The starting design is a 91-residue helical minibinder directed at a heavy metal transport detoxification protein from Cyanobacteriota, of which the sequence given here may be one domain.

Target: MAIQLKVPSIVCDGCADTITKAITELDSGAKVKVNVETKEVSTETSASESAVREAITAKGHTVE

Starting design: SWEDMSEEEFRRIIEDRIRDFVDEYGLDDISEKDVRMFARGFYELVMEEADRLSERRFRRYLFVAARDIFGGESEDDIEEFVDDIVRRMFR

Structure prediction before any mutation:
Amino acid sequence: MAIQLKVPSIVCDGCADTITKAITELDSGAKVKVNVETKEVSTETSASESAVREAITAKGHTVE
Amino acid sequence: SWEDMSEEEFRRIIEDRIRDFVDEYGLDDISEKDVRMFARGFYELVMEEADRLSERRFRRYLFVAARDIFGGESEDDIEEFVDDIVRRMFR
């Protein structure tokens, strides 16, 4: 399942790493791409969109 | 306040404070590129939120970003970083 989210709170590569780890902790087989410039997160995962959103917000980040 | 600052002044305040934090804690893995990316990215975040950005939300955004860039430093140390910047950015 492909999920695309806008995460406006991303400001640097450190934020991208945090989000990538949150998603891979949720689903170890997930493929994650983060664009720091556009604040977009794309992932191919078996997890639901709501679970992905929760994993990101649990790290303190905001999802649109 | 930050609303009266140029982009250059806003970014310089953040960059200088990151450099001080890096020196204080010996964070050798944080490069000048990382410093500039953080300052630019945070400025863009703040400008997009400008009309809705309370001090509380400013602090929250800055804390999360700082925790992400600084990694294993204590939350108390990160809050000191945030407090110093907020004092410069708000009346």

All structures and outcomes below reflect how a structure prediction model sees the interface, and none was measured in a laboratory.

The binder meets the target through helices 2 and 3. On helix 2, M37 rests against target C12 and D13, F38 against V11 and C12, F42 against V11, and L45 against the loop residues P8 and S9. On helix 3, V64 lies over target G60 and H61, and R67 hydrogen-bonds to the backbone of target K59. Binder D68 sits against G14, C15 and T18 of a target helix and hydrogen-bonds to T18 and H61. Each design is made from, and compared with, the best one so far, called the reference. Mutations always refer to the binder.

## Design 1: E48Y

E48Y puts an aromatic ring in place of a helix 2 glutamate that has no consistent contact with the target. The mutation is predicted to be neutral and is not kept. The tyrosine reaches target P8 and hydrogen-bonds to target E64, while binder E44 gains a salt bridge to target K39. These contacts may be too peripheral to matter.

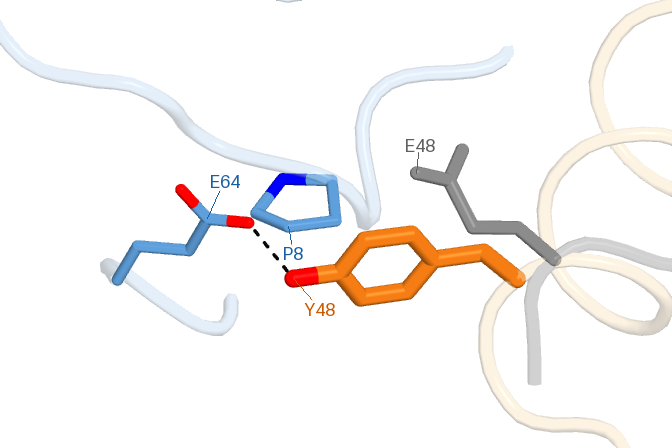
E48Y, with the old side chain in gray, the new one in orange, and target P8 and E64 in blue. Only one of the repeated predictions is pictured each time, with dashes for its possible hydrogen bonds; a bond that most other predictions lack is treated as absent in the text.

## Design 2: E44L and I69M

E44L replaces a helix 2 glutamate that grazes target K39, and I69M replaces a helix 3 isoleucine that grazes target C12. The design ranks about level with the reference, which stands. L44 has no lasting contact, and M69 touches C12 as lightly as isoleucine does, so the interface changes little.

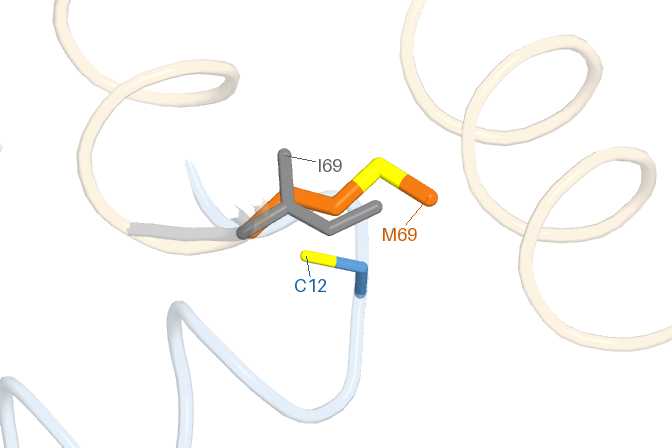
I69M beside target C12.

## Design 3: E44K and D68W

E44K reverses a charge near target K39. D68W replaces the aspartate that lies against target G14, C15 and T18 and bonds to T18 and H61. The result is a large predicted loss, and both mutations are dropped. The model can no longer place the binder with confidence. Tryptophan probably crowds the site and cannot accept the carboxylate's hydrogen bonds, although repulsion between K44 and target K39 could also contribute.

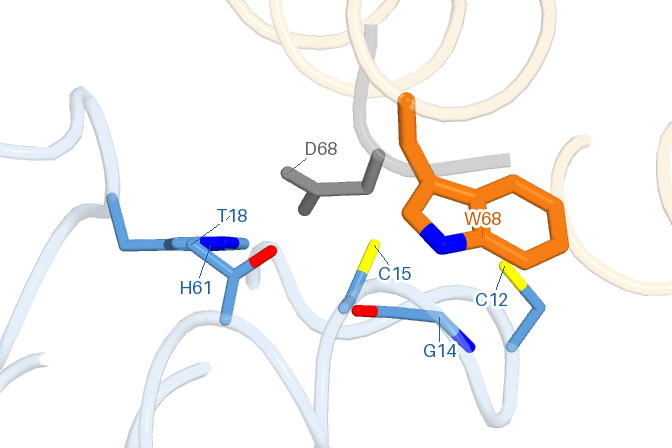
D68W among target C12, G14, C15, T18 and H61.

## Design 4: A65G

A65G removes a helix 3 methyl group in light contact with target V11 and C15. This design is inferior by the score and is set aside. G65 skims target V11, C12 and C15, and binder G41 gains a backbone hydrogen bond to target K39. However, F42 loses its packing against target V11, and D68 its packing against target T18. In this sequence, the smaller and more flexible glycine may let the helices settle into a poorer fit.

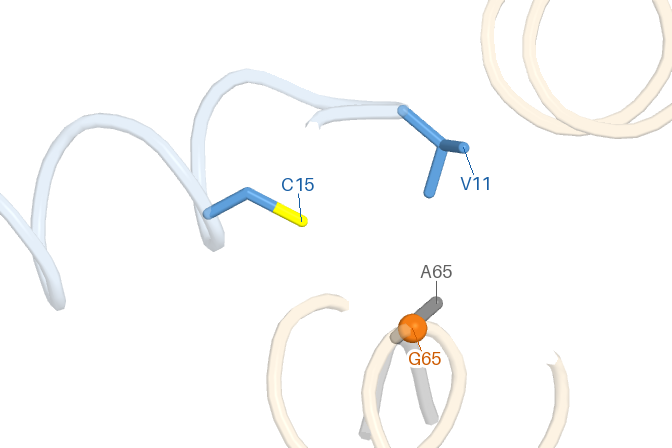
A65G with target V11 and C15.

## Design 5: G41A and Y61L

G41A adds a methyl group on helix 2, where glycine brushes target V11 and K39. Y61L replaces a helix 3 tyrosine in marginal contact with target S9 and T62. The pair is predicted to be beneficial, and the design becomes the reference. A41 now packs against V11, whereas L61 has no regular partner. Binder I69 also closes onto target C12 as M37 loses its packing there. Alanine plausibly fills a small hydrophobic gap and steadies the helix, but its effect cannot be separated from that of Y61L.

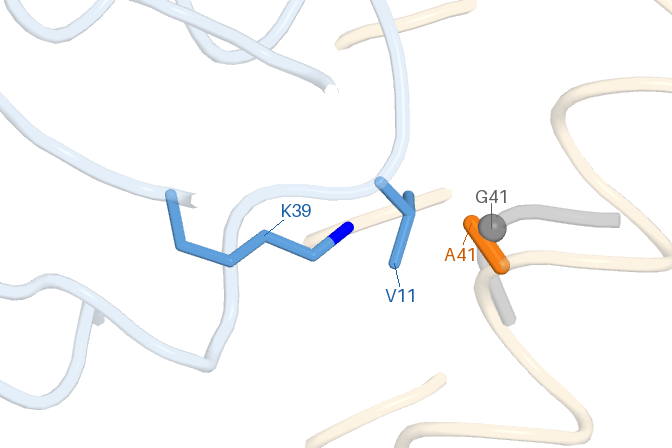
G41A with target V11 and K39.

## Design 6: F38I, A41W, A65W and R67N

F38I, A41W and A65W alter the surface around target V11, which F38 and A41 press against and A65 just reaches. F38 also contacts target C12. R67N shortens the side chain that bonds to the backbone of target K59. By the model, this design is far less likely to bind, and it is discarded. No reliable binding arrangement emerges. Two tryptophans probably overfill the space around V11, though losing the phenyl ring or the arginine's reach may matter too.

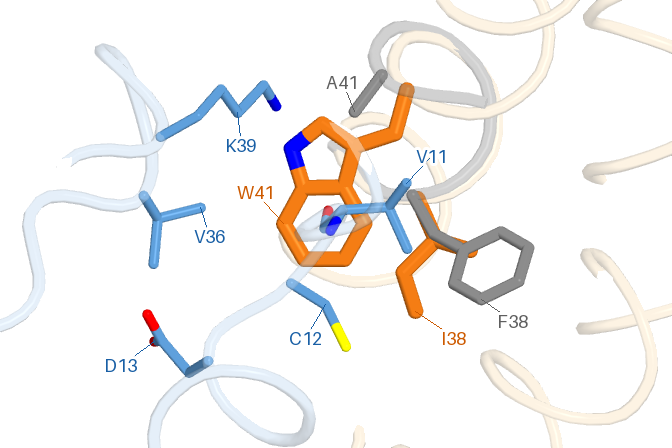
A41W and F38I laid onto the earlier design's pose, with target V11, C12, D13, V36 and K39.

## Design 7: I69L

I69L changes the branching of the helix 3 side chain that rests on target C12. The design ranks higher and takes over as the reference. Leucine keeps the C12 contact, and a close approach between like charges, binder D34 and target D13, disappears. Leucine's shape and greater preference for helices may improve the fit. Reduced repulsion could also help, but the contacts do not establish the cause.

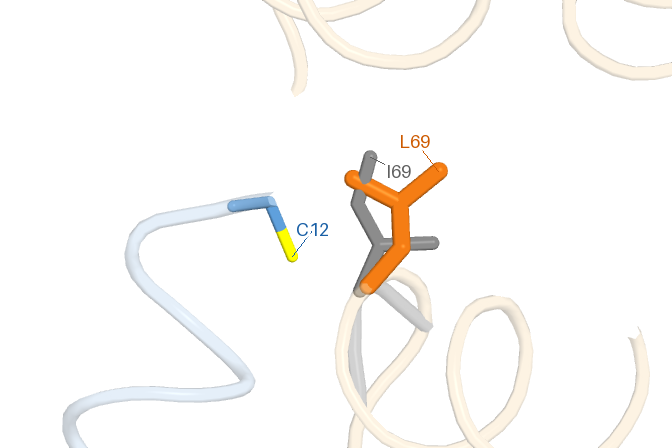
I69L next to target C12.

## Design 8: L45D and D68T

L45D introduces a charge where helix 2 lies against target S9. D68T replaces the aspartate seated on target G14, C15 and T18 and bonded to T18 and H61. Together they are predicted to be strongly deleterious, and neither is retained. The binder's position on the target becomes uncertain. Threonine probably cannot reproduce the carboxylate's hydrogen bonds, and burying a charge at position 45 is likely to be costly. Either could account for the result.

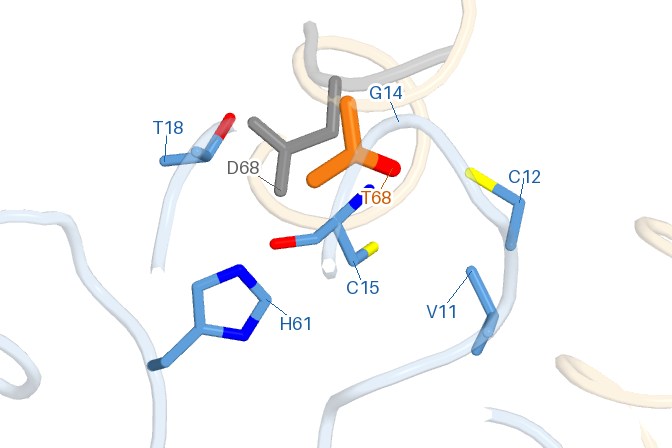
D68T laid onto the earlier design's pose, with target V11, C12, G14, C15, T18 and H61.

## Design 9: D20R, Y25H, M37Q and A65G

D20R and Y25H change helix 1 residues that do not engage the target. M37Q replaces a helix 2 methionine that grazes target V11, and A65G trims an alanine lightly touching target V11, C12 and C15. The combination is superior by the score, and all four mutations enter the reference. Q37 and G65 keep the same faint contacts, and R20 and H25 add none, so the contacts leave the gain unexplained. Since A65G alone ranks lower in design 4, either its effect depends on the surrounding sequence or the other mutations outweigh it.

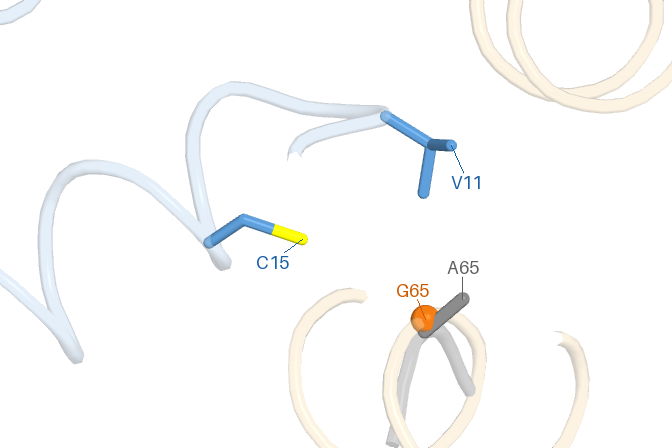
A65G alongside target V11 and C15.

## Design 10: R60Q, L61Q, G65Y and L69W

On helix 3, R60Q replaces an arginine that brushes target G60, and L61Q a leucine that brushes target S9 and T62. G65Y adds a ring where glycine skims target V11, C12 and C15, and L69W enlarges the residue resting on C12. The design ranks far lower and is not carried forward. Neither glutamine holds a contact. Y65 packs against V11 and C12, and W69 against C12, but binder F38 loses its hold on both and A41 loses V11. The large rings appear to displace helix 2 from this patch.

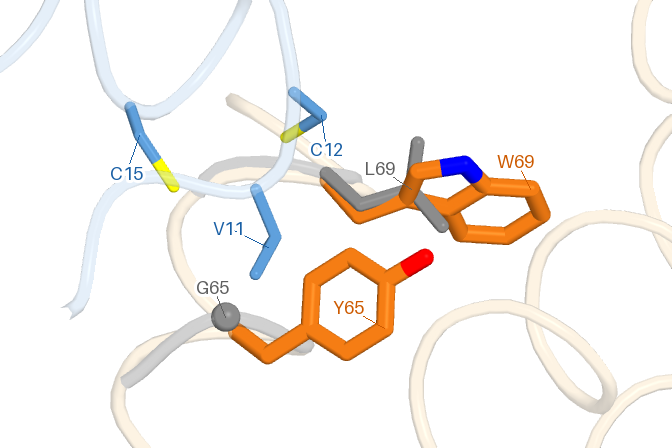
G65Y and L69W with target V11, C12 and C15.

## Design 11: K33R, A39G, R60Q and L69M

K33R and A39G affect helix 2 residues without regular target contacts. R60Q changes the arginine grazing target G60, and L69M the leucine against target C12. There is no clear predicted gain or loss, so the reference is unchanged. R33, G39 and Q60 do not engage the target, M69 only brushes C12, and binder R57 gains a hydrogen bond to target T62. These small shifts may cancel, or each may matter little.

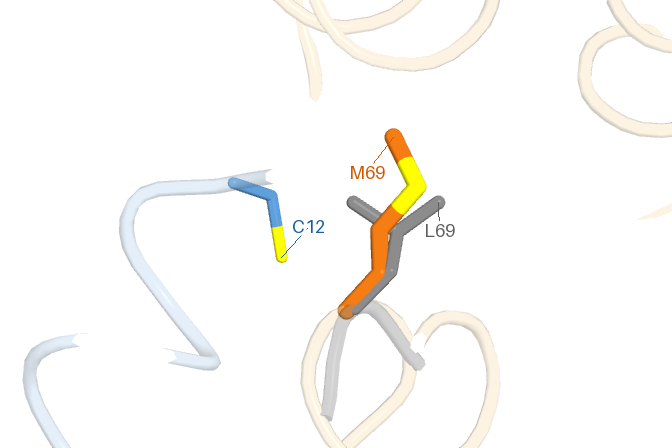
L69M near target C12.

## Design 12: D76R

D76R reverses the charge of a helix 4 residue away from the interface. The mutation is predicted to be neutral and is left out. Arginine likewise finds no target partner, which probably explains the lack of effect.

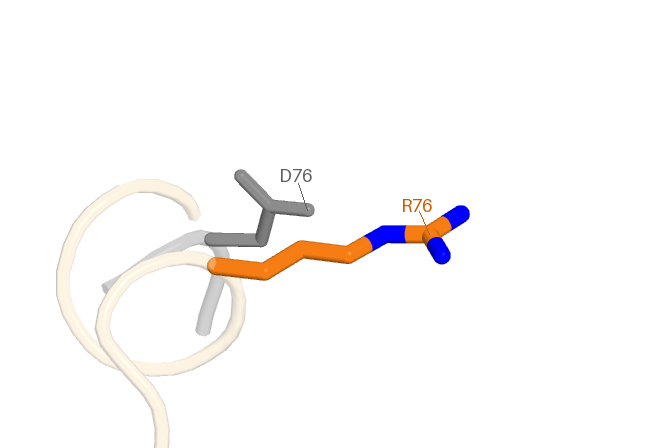
D76R, with no target residue close enough to be drawn.

## Design 13: R17E and R60Q

R17E reverses a helix 1 charge outside the interface, and R60Q replaces the arginine in slight contact with target G60. The design is about equal by the score, and the reference stays. Neither new residue makes a sustained contact. The hydrogen bond from binder R57 to target T62 appears again, without evident benefit.

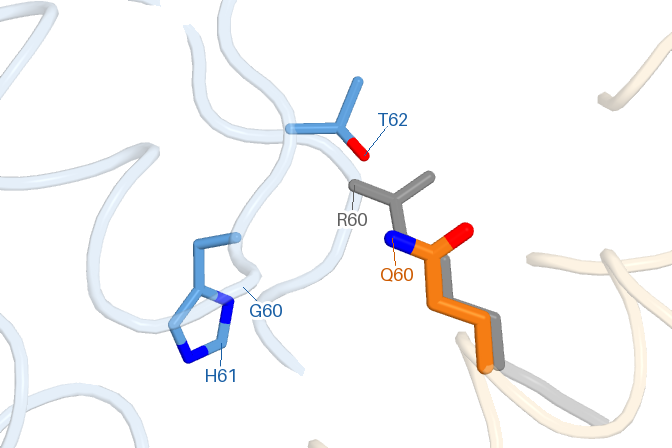
R60Q with target G60, H61 and T62.

## Design 14: E48Y

E48Y is now made in the current reference, where the glutamate still lacks a stable target contact. By the model, the design is about as likely to bind as the reference, and it is not adopted. Y48 hydrogen-bonds to target E64, this time without packing against P8. Binder R57 again bonds to target T62, so that bond does not require R60Q. If exposed, such bonds may offer little over bonds to water.

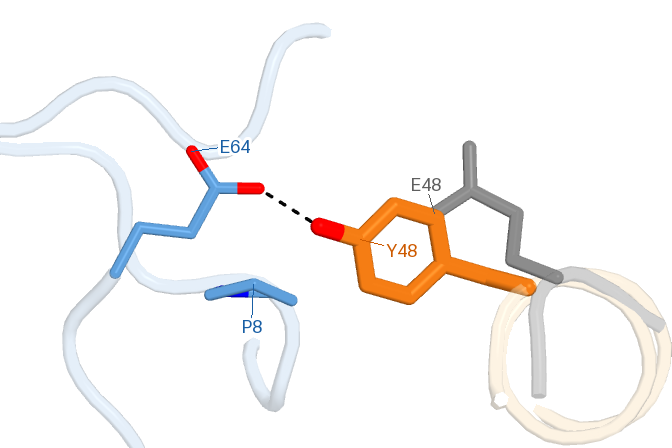
E48Y with target P8 and E64.

## Design 15: V46A

V46A shrinks a helix 2 residue that, unlike its neighbor L45, has no consistent target contact. The ranking hardly moves, and valine is retained. Alanine also stays off the target, and the binder's fold seems to tolerate the smaller side chain.

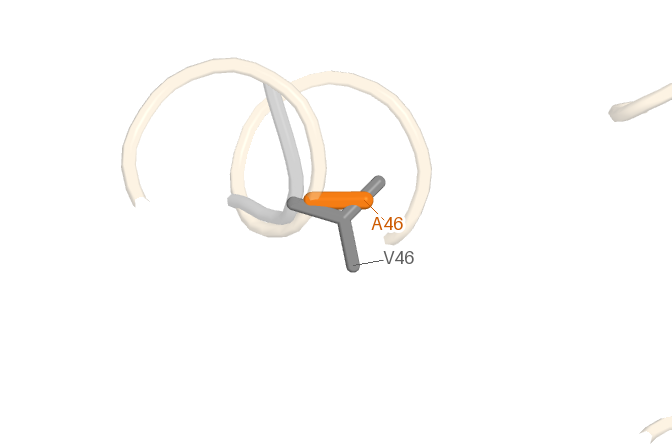
V46A, with no target residue near enough to be shown.

## Design 16: S54N

S54N exchanges one small polar residue for another in a binder loop that does not engage the target. The exchange is predicted to be neutral, leaving the reference in place. Asparagine adds no lasting contact, consistent with a position that has little role in recognition.

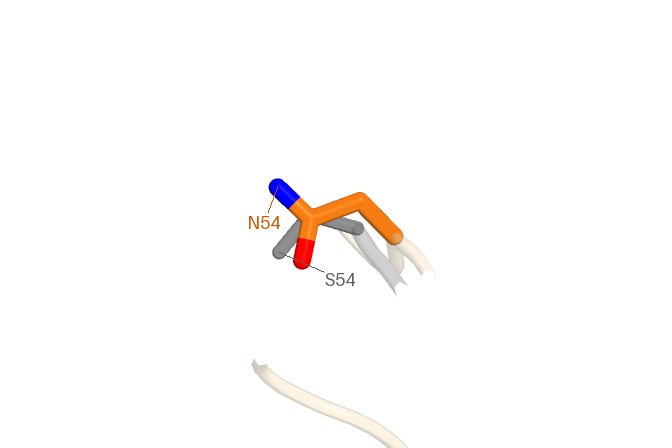
S54N, with no target residue close enough to appear.

## The final design and the target's preferences

The best design overall is design 9, which carries D20R, Y25H, M37Q, G41A, Y61L, A65G and I69L. It ranks far higher than the starting design, and its interface is predicted with confidence.

Final design: SWEDMSEEEFRRIIEDRIRRFVDEHGLDDISEKDVRQFARAFYELVMEEADRLSERRFRRLLFVGARDLFGGESEDDIEEFVDDIVRRMFR

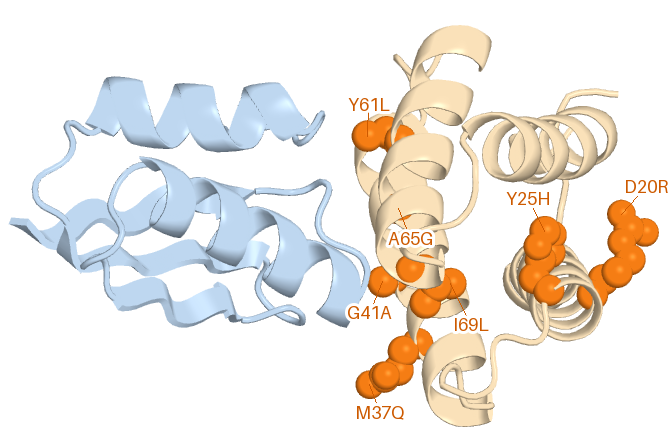
The whole final complex, with the target in pale blue, the binder in pale orange, and side chains that differ from the start as orange spheres.

The predictions favor a close hydrophobic fit around target V11 and C12, supplied by an aromatic F38, a small A41 and an aliphatic L69. Leucine at position 69 is the only mutation that gives a predicted gain in isolation. Nonpolar L45 and V64 extend the interface over the target loops at P8–S9 and G60–H61, respectively.

The main polar anchor appears to be binder D68, whose compact carboxylate bonds to target T18 and H61. Both designs that replace it rank far lower, although each carries a second mutation. Long basic side chains complete the final interface, with R67 bonding to the backbone of target K59 and R40 forming a salt bridge with target E37. Binder D34 again lies near the like-charged target D13, a possible liability that no mutation tests directly.

The predictions favor keeping positions 41 and 65 small, with glycine at 65 acceptable only in some sequence contexts. They disfavor designs that put bulky rings at these positions, replace D68 or introduce a charge at 45. The tested changes at positions 17, 46, 54 and 76, and added hydrogen bonds to target T62 or E64, bring no clear predicted benefit.